A nanobody against stage V sporulation protein G

The target is stage V sporulation protein G from Hydrogenoanaerobacterium, or possibly one domain of it. The site is a surface of strands and loops, with a helix at its edge, that mixes exposed hydrophobic side chains with charged groups and accessible backbone.

Target sequence: MNIKVYSMHLCSSPLVKAIAAITINGKFAVNSIKVVQLDERLIVQMPSIENKQGIHHDLIHPVNEETRKQLEEVILTEYKNKTSGGKQNEQL

The binder is a nanobody of 116 residues, numbered sequentially rather than by an antibody scheme.

Starting sequence: QVQLQESGGGLVQAGGSLRLSCVASGRIFDSDVMVWFRQAPGKERKFVAAIIYDRLYYAESVKGRFTISRDNAKNTVHLQMNSLKPEDTAVYYCHSLPSSSISEYWGKGTQVTVSS

Predicted starting complex, target first:
Amino acid sequence: MNIKVYSMHLCSSPLVKAIAAITINGKFAVNSIKVVQLDERLIVQMPSIENKQGIHHDLIHPVNEETRKQLEEVILTEYKNKTSGGKQNEQL
Amino acid sequence: QVQLQESGGGLVQAGGSLRLSCVASGRIFDSDVMVWFRQAPGKERKFVAAIIYDRLYYAESVKGRFTISRDNAKNTVHLQMNSLKPEDTAVYYCHSLPSSSISEYWGKGTQVTVSS
């Protein structure tokens, strides 16, 4: 599965450090993925939606540990590159 | 909008135990990040523990002594605190990052005081 980050915007919230968007196999885009800091670790939280009645819907999420780790590796590598210094351009 | 209310704080002797609860105004889902932070007087808030799905995360200073858990049926997160030390004295805050929102929410905190 080919996963690429095509945008990432940094945040200054207590837990949320970035909002990312990815493509899957160059064919699907997934928006509103959060980079979340828990103490010294970073994790990825996938997007969901909740209607006014409180009914919860995951929009998209990995269904196995291998895929979850692949998503995390790709997204967190981009976050670390974007925050590690050197010359970096904002993605538009 | 999520409102969070902590309870279970109090005064306890060193070596004792307390169980904190955090009740959310809405449903808690496995995909939500639920966190306990603590703040000692004059210091910044520090991470204590977090839960998302079946993954649990702990600050090194509390590992093995504290246990975070979630009861989705009751919209509640717990922090079981064992082997308490005076350095655990702080206001403990519940914090929520719903997977359906980019907003984060804080409770008002509950005081824990550990005397020697």

All structures and binding changes here come from computation, and none has been confirmed by measurement. Each mutant is compared with the reference, the best design so far.

In the starting model, the binder's CDR1 lies against target Gln45 and His56, and CDR2 covers target Leu38, Arg41 and Ile43. CDR3 reaches from the target's Pro14 to Val16 loop across to Lys34 and Ser48. Framework Phe37 and Phe47 touch target Leu15 and Leu38, respectively.

With Val33 to Gln, in CDR1, the predicted bond with the target is far weaker than in the reference. Valine rests against target Gln45, whereas the mutant has no reliable bound model. A longer, polar side chain probably fits this spot poorly.

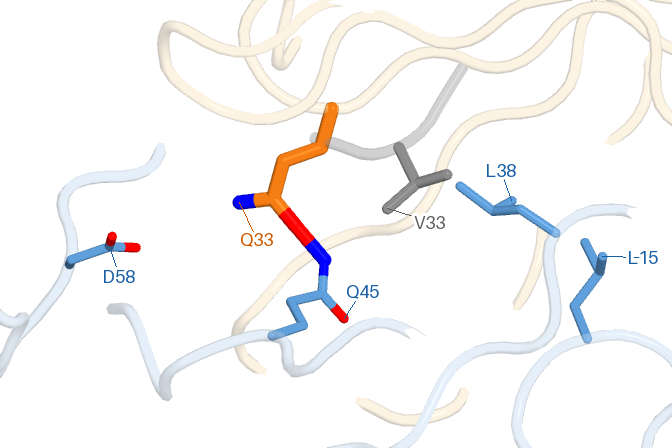
Val33 to Gln near target Leu15, Leu38, Gln45 and Asp58, with the old side chain gray, the new one orange and target residues blue. These views use one predicted model apiece and draw its polar contacts as dashes; the text counts only contacts that most of the models share.

Phe29 to Leu, also in CDR1, makes the nanobody bind about the same in the prediction. Leucine takes over the contact with target His56, although binder Ser31 loses its hydrogen bond to that histidine. The ring seems dispensable, but with no gain the reference stays.

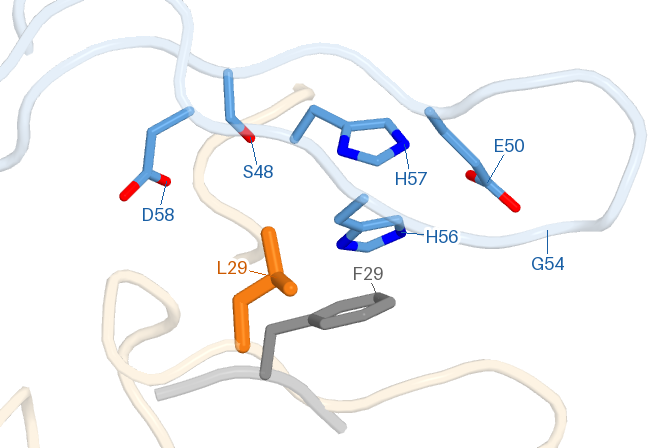
Phe29 to Leu near target Ser48, His56 and Asp58.

Modeling Val33 to Ser appears to impair binding severely. No dependable complex emerges. Since both a small and a large polar residue do badly, the likely need is for nonpolar packing against target Gln45.

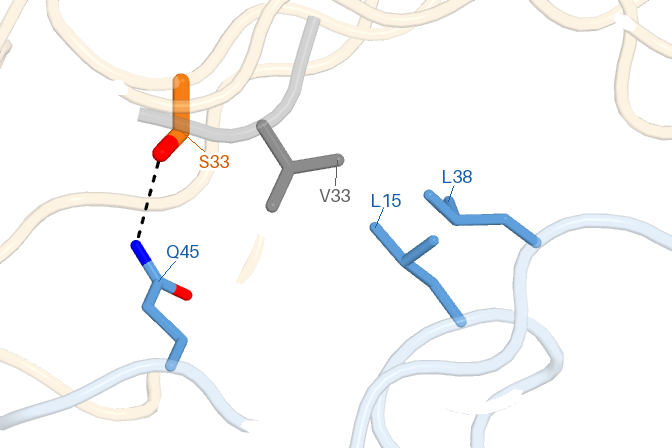
Val33 to Ser near target Leu15, Leu38 and Gln45.

Together, Tyr53 to Arg in CDR2 and Ser99 to Gly, Ser100 to Asn and Ser101 to Gln in CDR3 give a binder predicted to be inferior to the reference. Arg53 gains a salt bridge to target Asp58, Asn100 trades target Ile49 for His56, and Gln101 keeps the backbone bond to target Lys34. Gly99 gives up packing on target Gln45 and some bonding to Ser48. Glycine may also loosen the loop, but no single cause can be isolated.

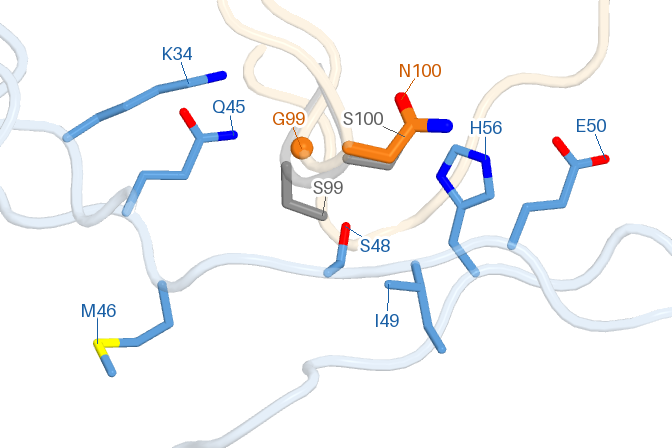
Ser99 to Gly and Ser100 to Asn near target Gln45, Ser48, Ile49 and His56.

The mutant carrying Ser31 to Asn, Val33 to Asn, Ile52 to Val and Leu97 to Gly is expected to associate far less readily. Its placement is uncertain. The polar residue at 33 could be enough, but glycine also removes a CDR3 side chain that touches target Leu15, Val16, Lys34, Val36 and Gln45.

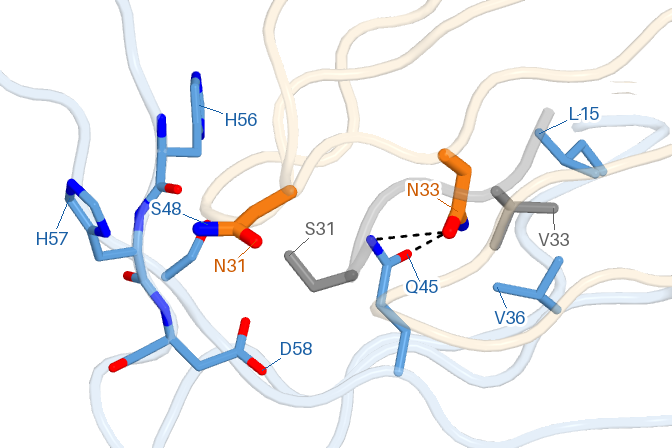
Ser31 to Asn and Val33 to Asn near target Gln45, His56 and Asp58.

With Ser31 to Asn, Tyr53 to Asn, Leu97 to Ser and Glu104 to Val, predicted binding is much weaker. There is no trustworthy structure to inspect. Plausibly, serine cannot replace leucine's hydrophobic bulk, and a valine side chain cannot accept the hydrogen bonds that Glu104 receives from the backbone of target Leu15 and Val16.

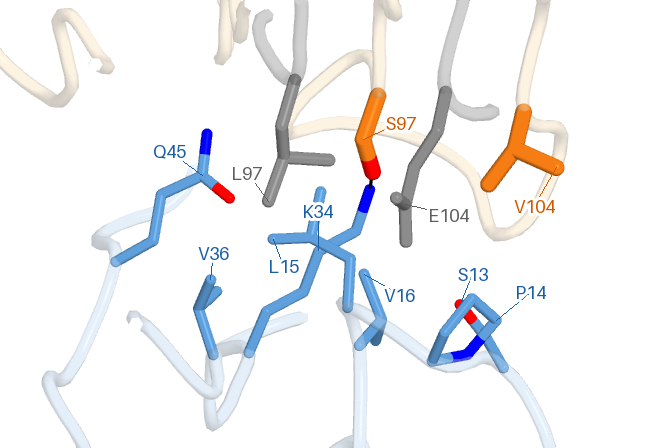
Leu97 to Ser and Glu104 to Val near target Pro14, Leu15, Val16 and Val36.

Val35 to Gln with Tyr57 to Leu makes the binder bind worse in the model. Position 35, in CDR1, only grazes the target either way. In CDR2, tyrosine spans target Leu38, Arg41 and Ile43, while leucine reaches only Arg41. Binder Phe37, Phe47 and Ala50 also lose packing, suggesting that this hydrophobic side of the interface shifts.

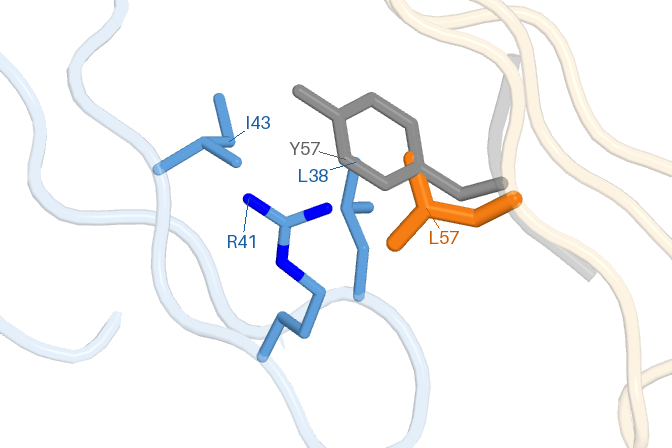
Tyr57 to Leu near target Leu38, Arg41 and Ile43.

Modeling Ile52 to Tyr, in CDR2, appears to enhance binding. Isoleucine touches only target Ile43. Tyrosine keeps that contact, extends over Gln45 and hydrogen bonds to the Met46 backbone, so a ring with a polar tip seems well matched to this strand. Binder Leu97 loses some packing, while Tyr53 meets target His61 and Arg55 pairs with target Glu65. This mutant becomes the reference.

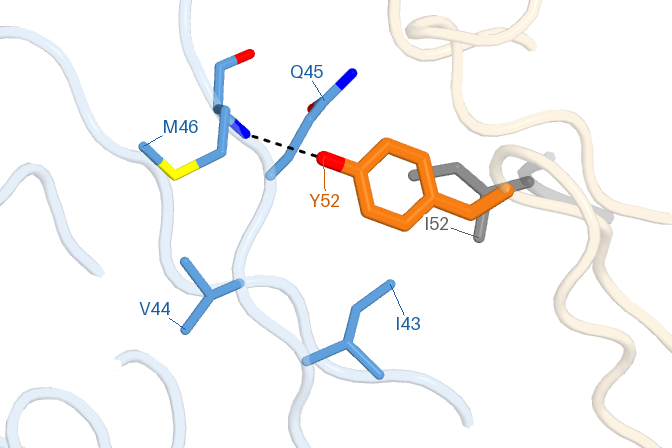
Ile52 to Tyr near target Ile43, Val44, Gln45 and Met46.

Tyr57 to Phe with Ser101 to Thr yields a binder predicted to be superior to that reference. Phenylalanine covers the same target Leu38, Arg41 and Ile43, and threonine keeps the backbone bond to target Lys34. Binder Arg55 switches from target Glu65 to Glu72, and Tyr53 loses a hydrogen bond to target Asp58. These contacts do not clearly explain the gain. Both mutations are carried forward.

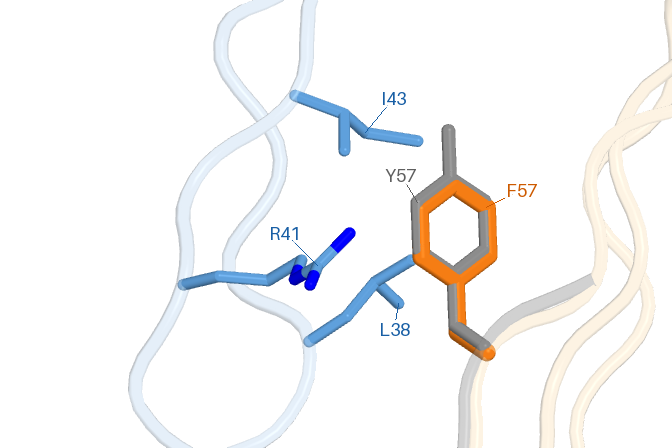
Tyr57 to Phe near target Leu38, Arg41 and Ile43.

The mutant with Ser31 to Gly and Tyr53 to Phe is expected to associate less readily. Gly31 keeps the backbone bond to target Gln45 but lacks serine's bonds to His56 and Asp58. Phe53 no longer rests on target His61. Losing either hydroxyl beside this polar patch could be responsible.

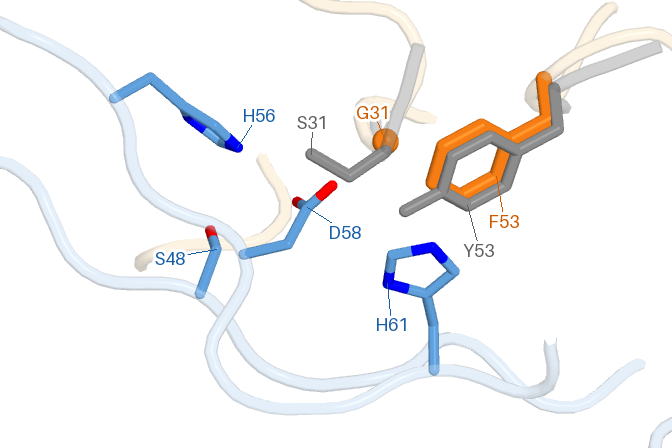
Ser31 to Gly and Tyr53 to Phe near target His56, Asp58 and His61.

With Phe29 to Ser, Tyr52 to Arg, Phe57 to Tyr and Thr101 to Ser, the computed bond is far weaker. No convincing complex forms. The last two mutations undo the previous gain, and arginine replaces the ring lying on target Ile43 and Gln45, though the blame cannot be apportioned.

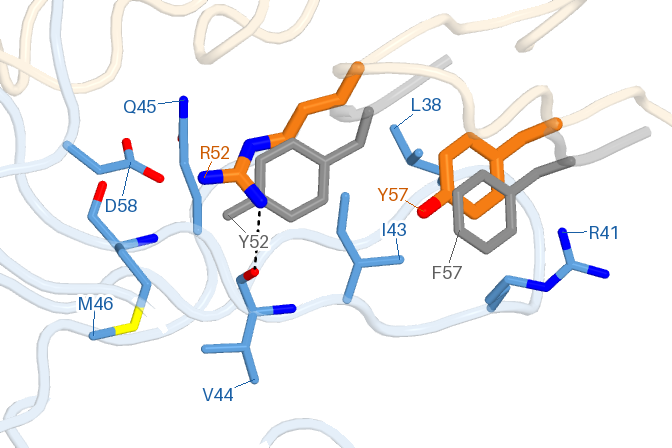
Tyr52 to Arg and Phe57 to Tyr near target Leu38, Ile43, Gln45 and Met46.

Ser31 to Gly, Tyr52 to Phe, Tyr53 to Arg and Glu104 to Tyr together make predicted binding worse. Arg53 pairs with target Asp58, but Gly31 lacks serine's side-chain bonds and Phe52, though still well packed, cannot bond to target Met46. Tyr104 touches only target Pro14, giving up the Leu15 and Val16 backbone. The lost hydrogen bonds probably outweigh the salt bridge.

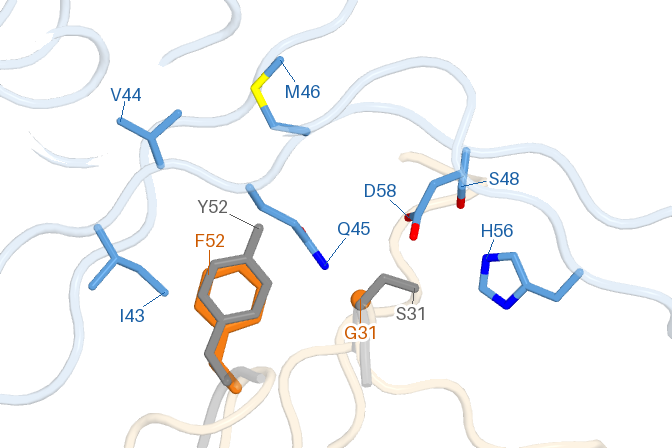
Tyr52 to Phe and Ser31 to Gly near target Gln45, Met46, His56 and Asp58.

Modeling Phe29 to Tyr, Tyr53 to Asp, Phe57 to Gly and Ser99 to Arg appears to impair binding greatly. The binder finds no reliable placement. Likely liabilities are removing the ring over target Leu38 and Ile43, bringing a negative charge near target Asp58, and crowding target Gln45 with arginine.

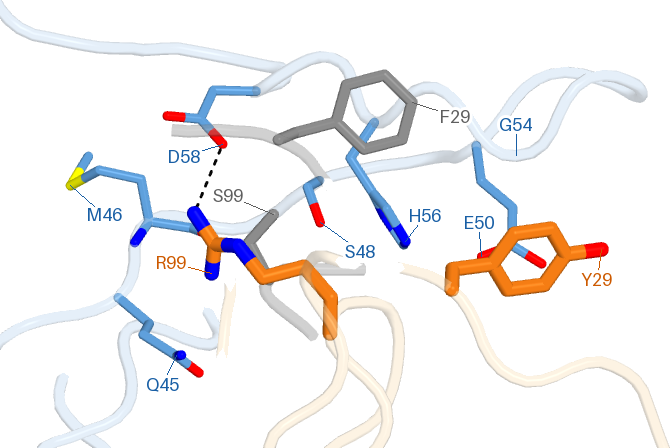
Ser99 to Arg and Phe29 to Tyr near target Gln45, Ser48 and His56.

Arg55 to Ile, in CDR2, leaves the binder inferior to the reference in the prediction. Arginine lies close to the like-charged Arg68 on the target helix but forms a salt bridge with Glu72. Isoleucine still touches Arg68 and removes the repulsion, yet the lost ion pair apparently matters more.

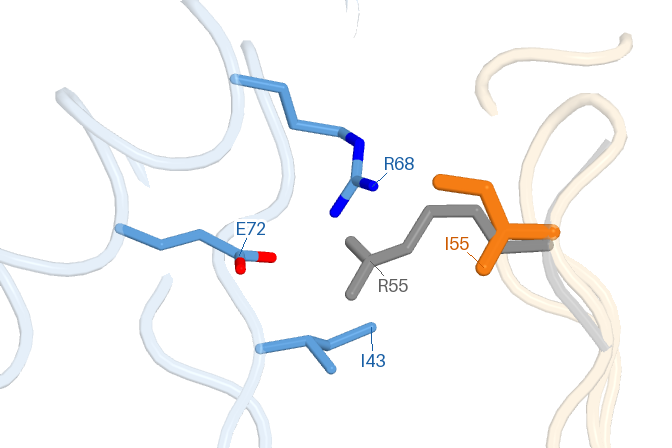
Arg55 to Ile near target Ile43, Arg68 and Glu72.

The Tyr53 to Arg mutant is expected to associate more readily. Arginine preserves the packing on target His61 and adds a salt bridge to Asp58, a natural match for an exposed carboxylate. The earlier mutants containing Arg53 were therefore probably held back by their other mutations. This is the new reference.

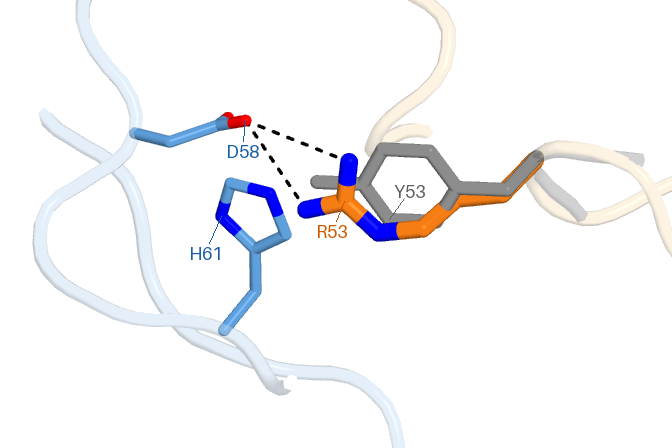
Tyr53 to Arg near target Asp58 and His61.

With Ser31 to Gly, Arg53 to Tyr, Ser99 to Ala and Ser103 to Gly, predicted binding is far weaker. The salt bridge to target Asp58 becomes a hydrogen bond, Gly31 loses serine's polar contacts, and Ala99 retains only backbone bonding to target Ser48. Position 103 has no persistent contact either way. Reverting Arg53 likely accounts for part of the drop.

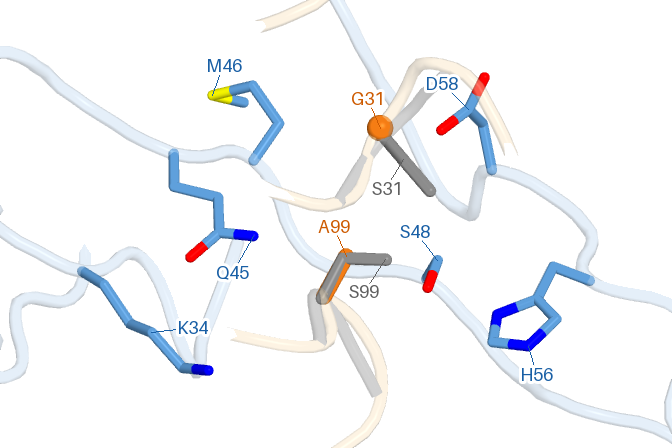
Ser99 to Ala and Ser31 to Gly near target Gln45, Ser48, His56 and Asp58.

Val33 to Ile with Ser99 to Ala makes the nanobody bind no differently in the model. Isoleucine keeps target Gln45 and adds Val36, consistent with a nonpolar preference at 33. Alanine stays against Gln45 but loses the bonds to target Ser48. The effects may cancel or both be small, and the reference is unchanged.

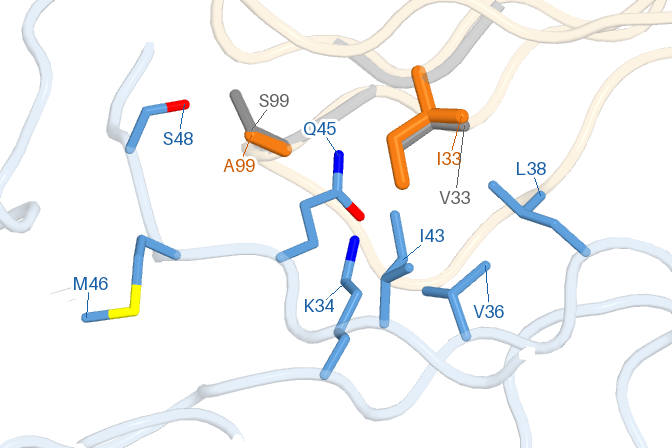
Ser99 to Ala and Val33 to Ile near target Val36, Gln45 and Ser48.

Modeling Phe29 to Ser, Asp32 to His, Leu97 to Val and Ser99 to Ala appears to enhance binding. Ser29 largely withdraws from target His56, and His32 takes over, where aspartate had only brushed Gln45. Binder Ser100 now bonds to His56, while Ser31 releases it and Asp58. Val97 loses target Val36 but keeps Leu15 and the backbone bond to Gln45, against which Ala99 still packs. Repacking around His56 may explain the gain, but no mutation can be credited alone. All four are kept.

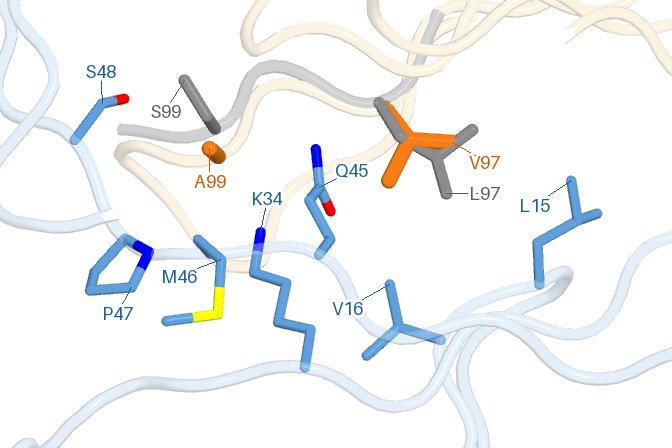
Ser99 to Ala and Leu97 to Val near target Leu15, Gln45 and Ser48.

This mutant is the best overall, predicted to bind far better than the start and with a confidently modeled interface. Its new residues are Ser29, His32, Tyr52, Arg53, Phe57, Val97, Ala99 and Thr101.

Final sequence: QVQLQESGGGLVQAGGSLRLSCVASGRISDSHVMVWFRQAPGKERKFVAAIYRDRLFYAESVKGRFTISRDNAKNTVHLQMNSLKPEDTAVYYCHSVPASTISEYWGKGTQVTVSS

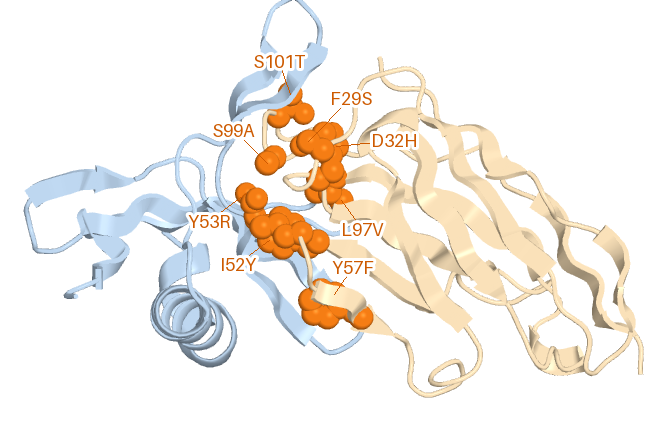
The final complex, with the target pale blue, the binder pale orange and side chains that differ from the start as orange spheres.

The predictions favor a binder that covers the target's hydrophobic strands with rings and meets the acidic groups alongside with arginines. The clearest evidence is for tyrosine at binder position 52, lying on target Ile43 and Gln45 and bonding to Met46, for arginines at 53 and 55 facing target Asp58 and Glu72, and for valine or isoleucine at 33 against target Gln45.

Combined mutants suggest, less firmly, keeping an aromatic at 57 over target Leu38, an aliphatic residue at 97 on target Leu15, Glu104 against the target's loop backbone, serine at 31 and serine or alanine at 99. Target His56 seems to accept packing from either binder 29 or 32. The models disfavor polar residues at 33 and an isoleucine in place of Arg55, and every mutant that introduces glycine at 31, 57, 97 or 99 is predicted to bind worse, though always alongside other mutations.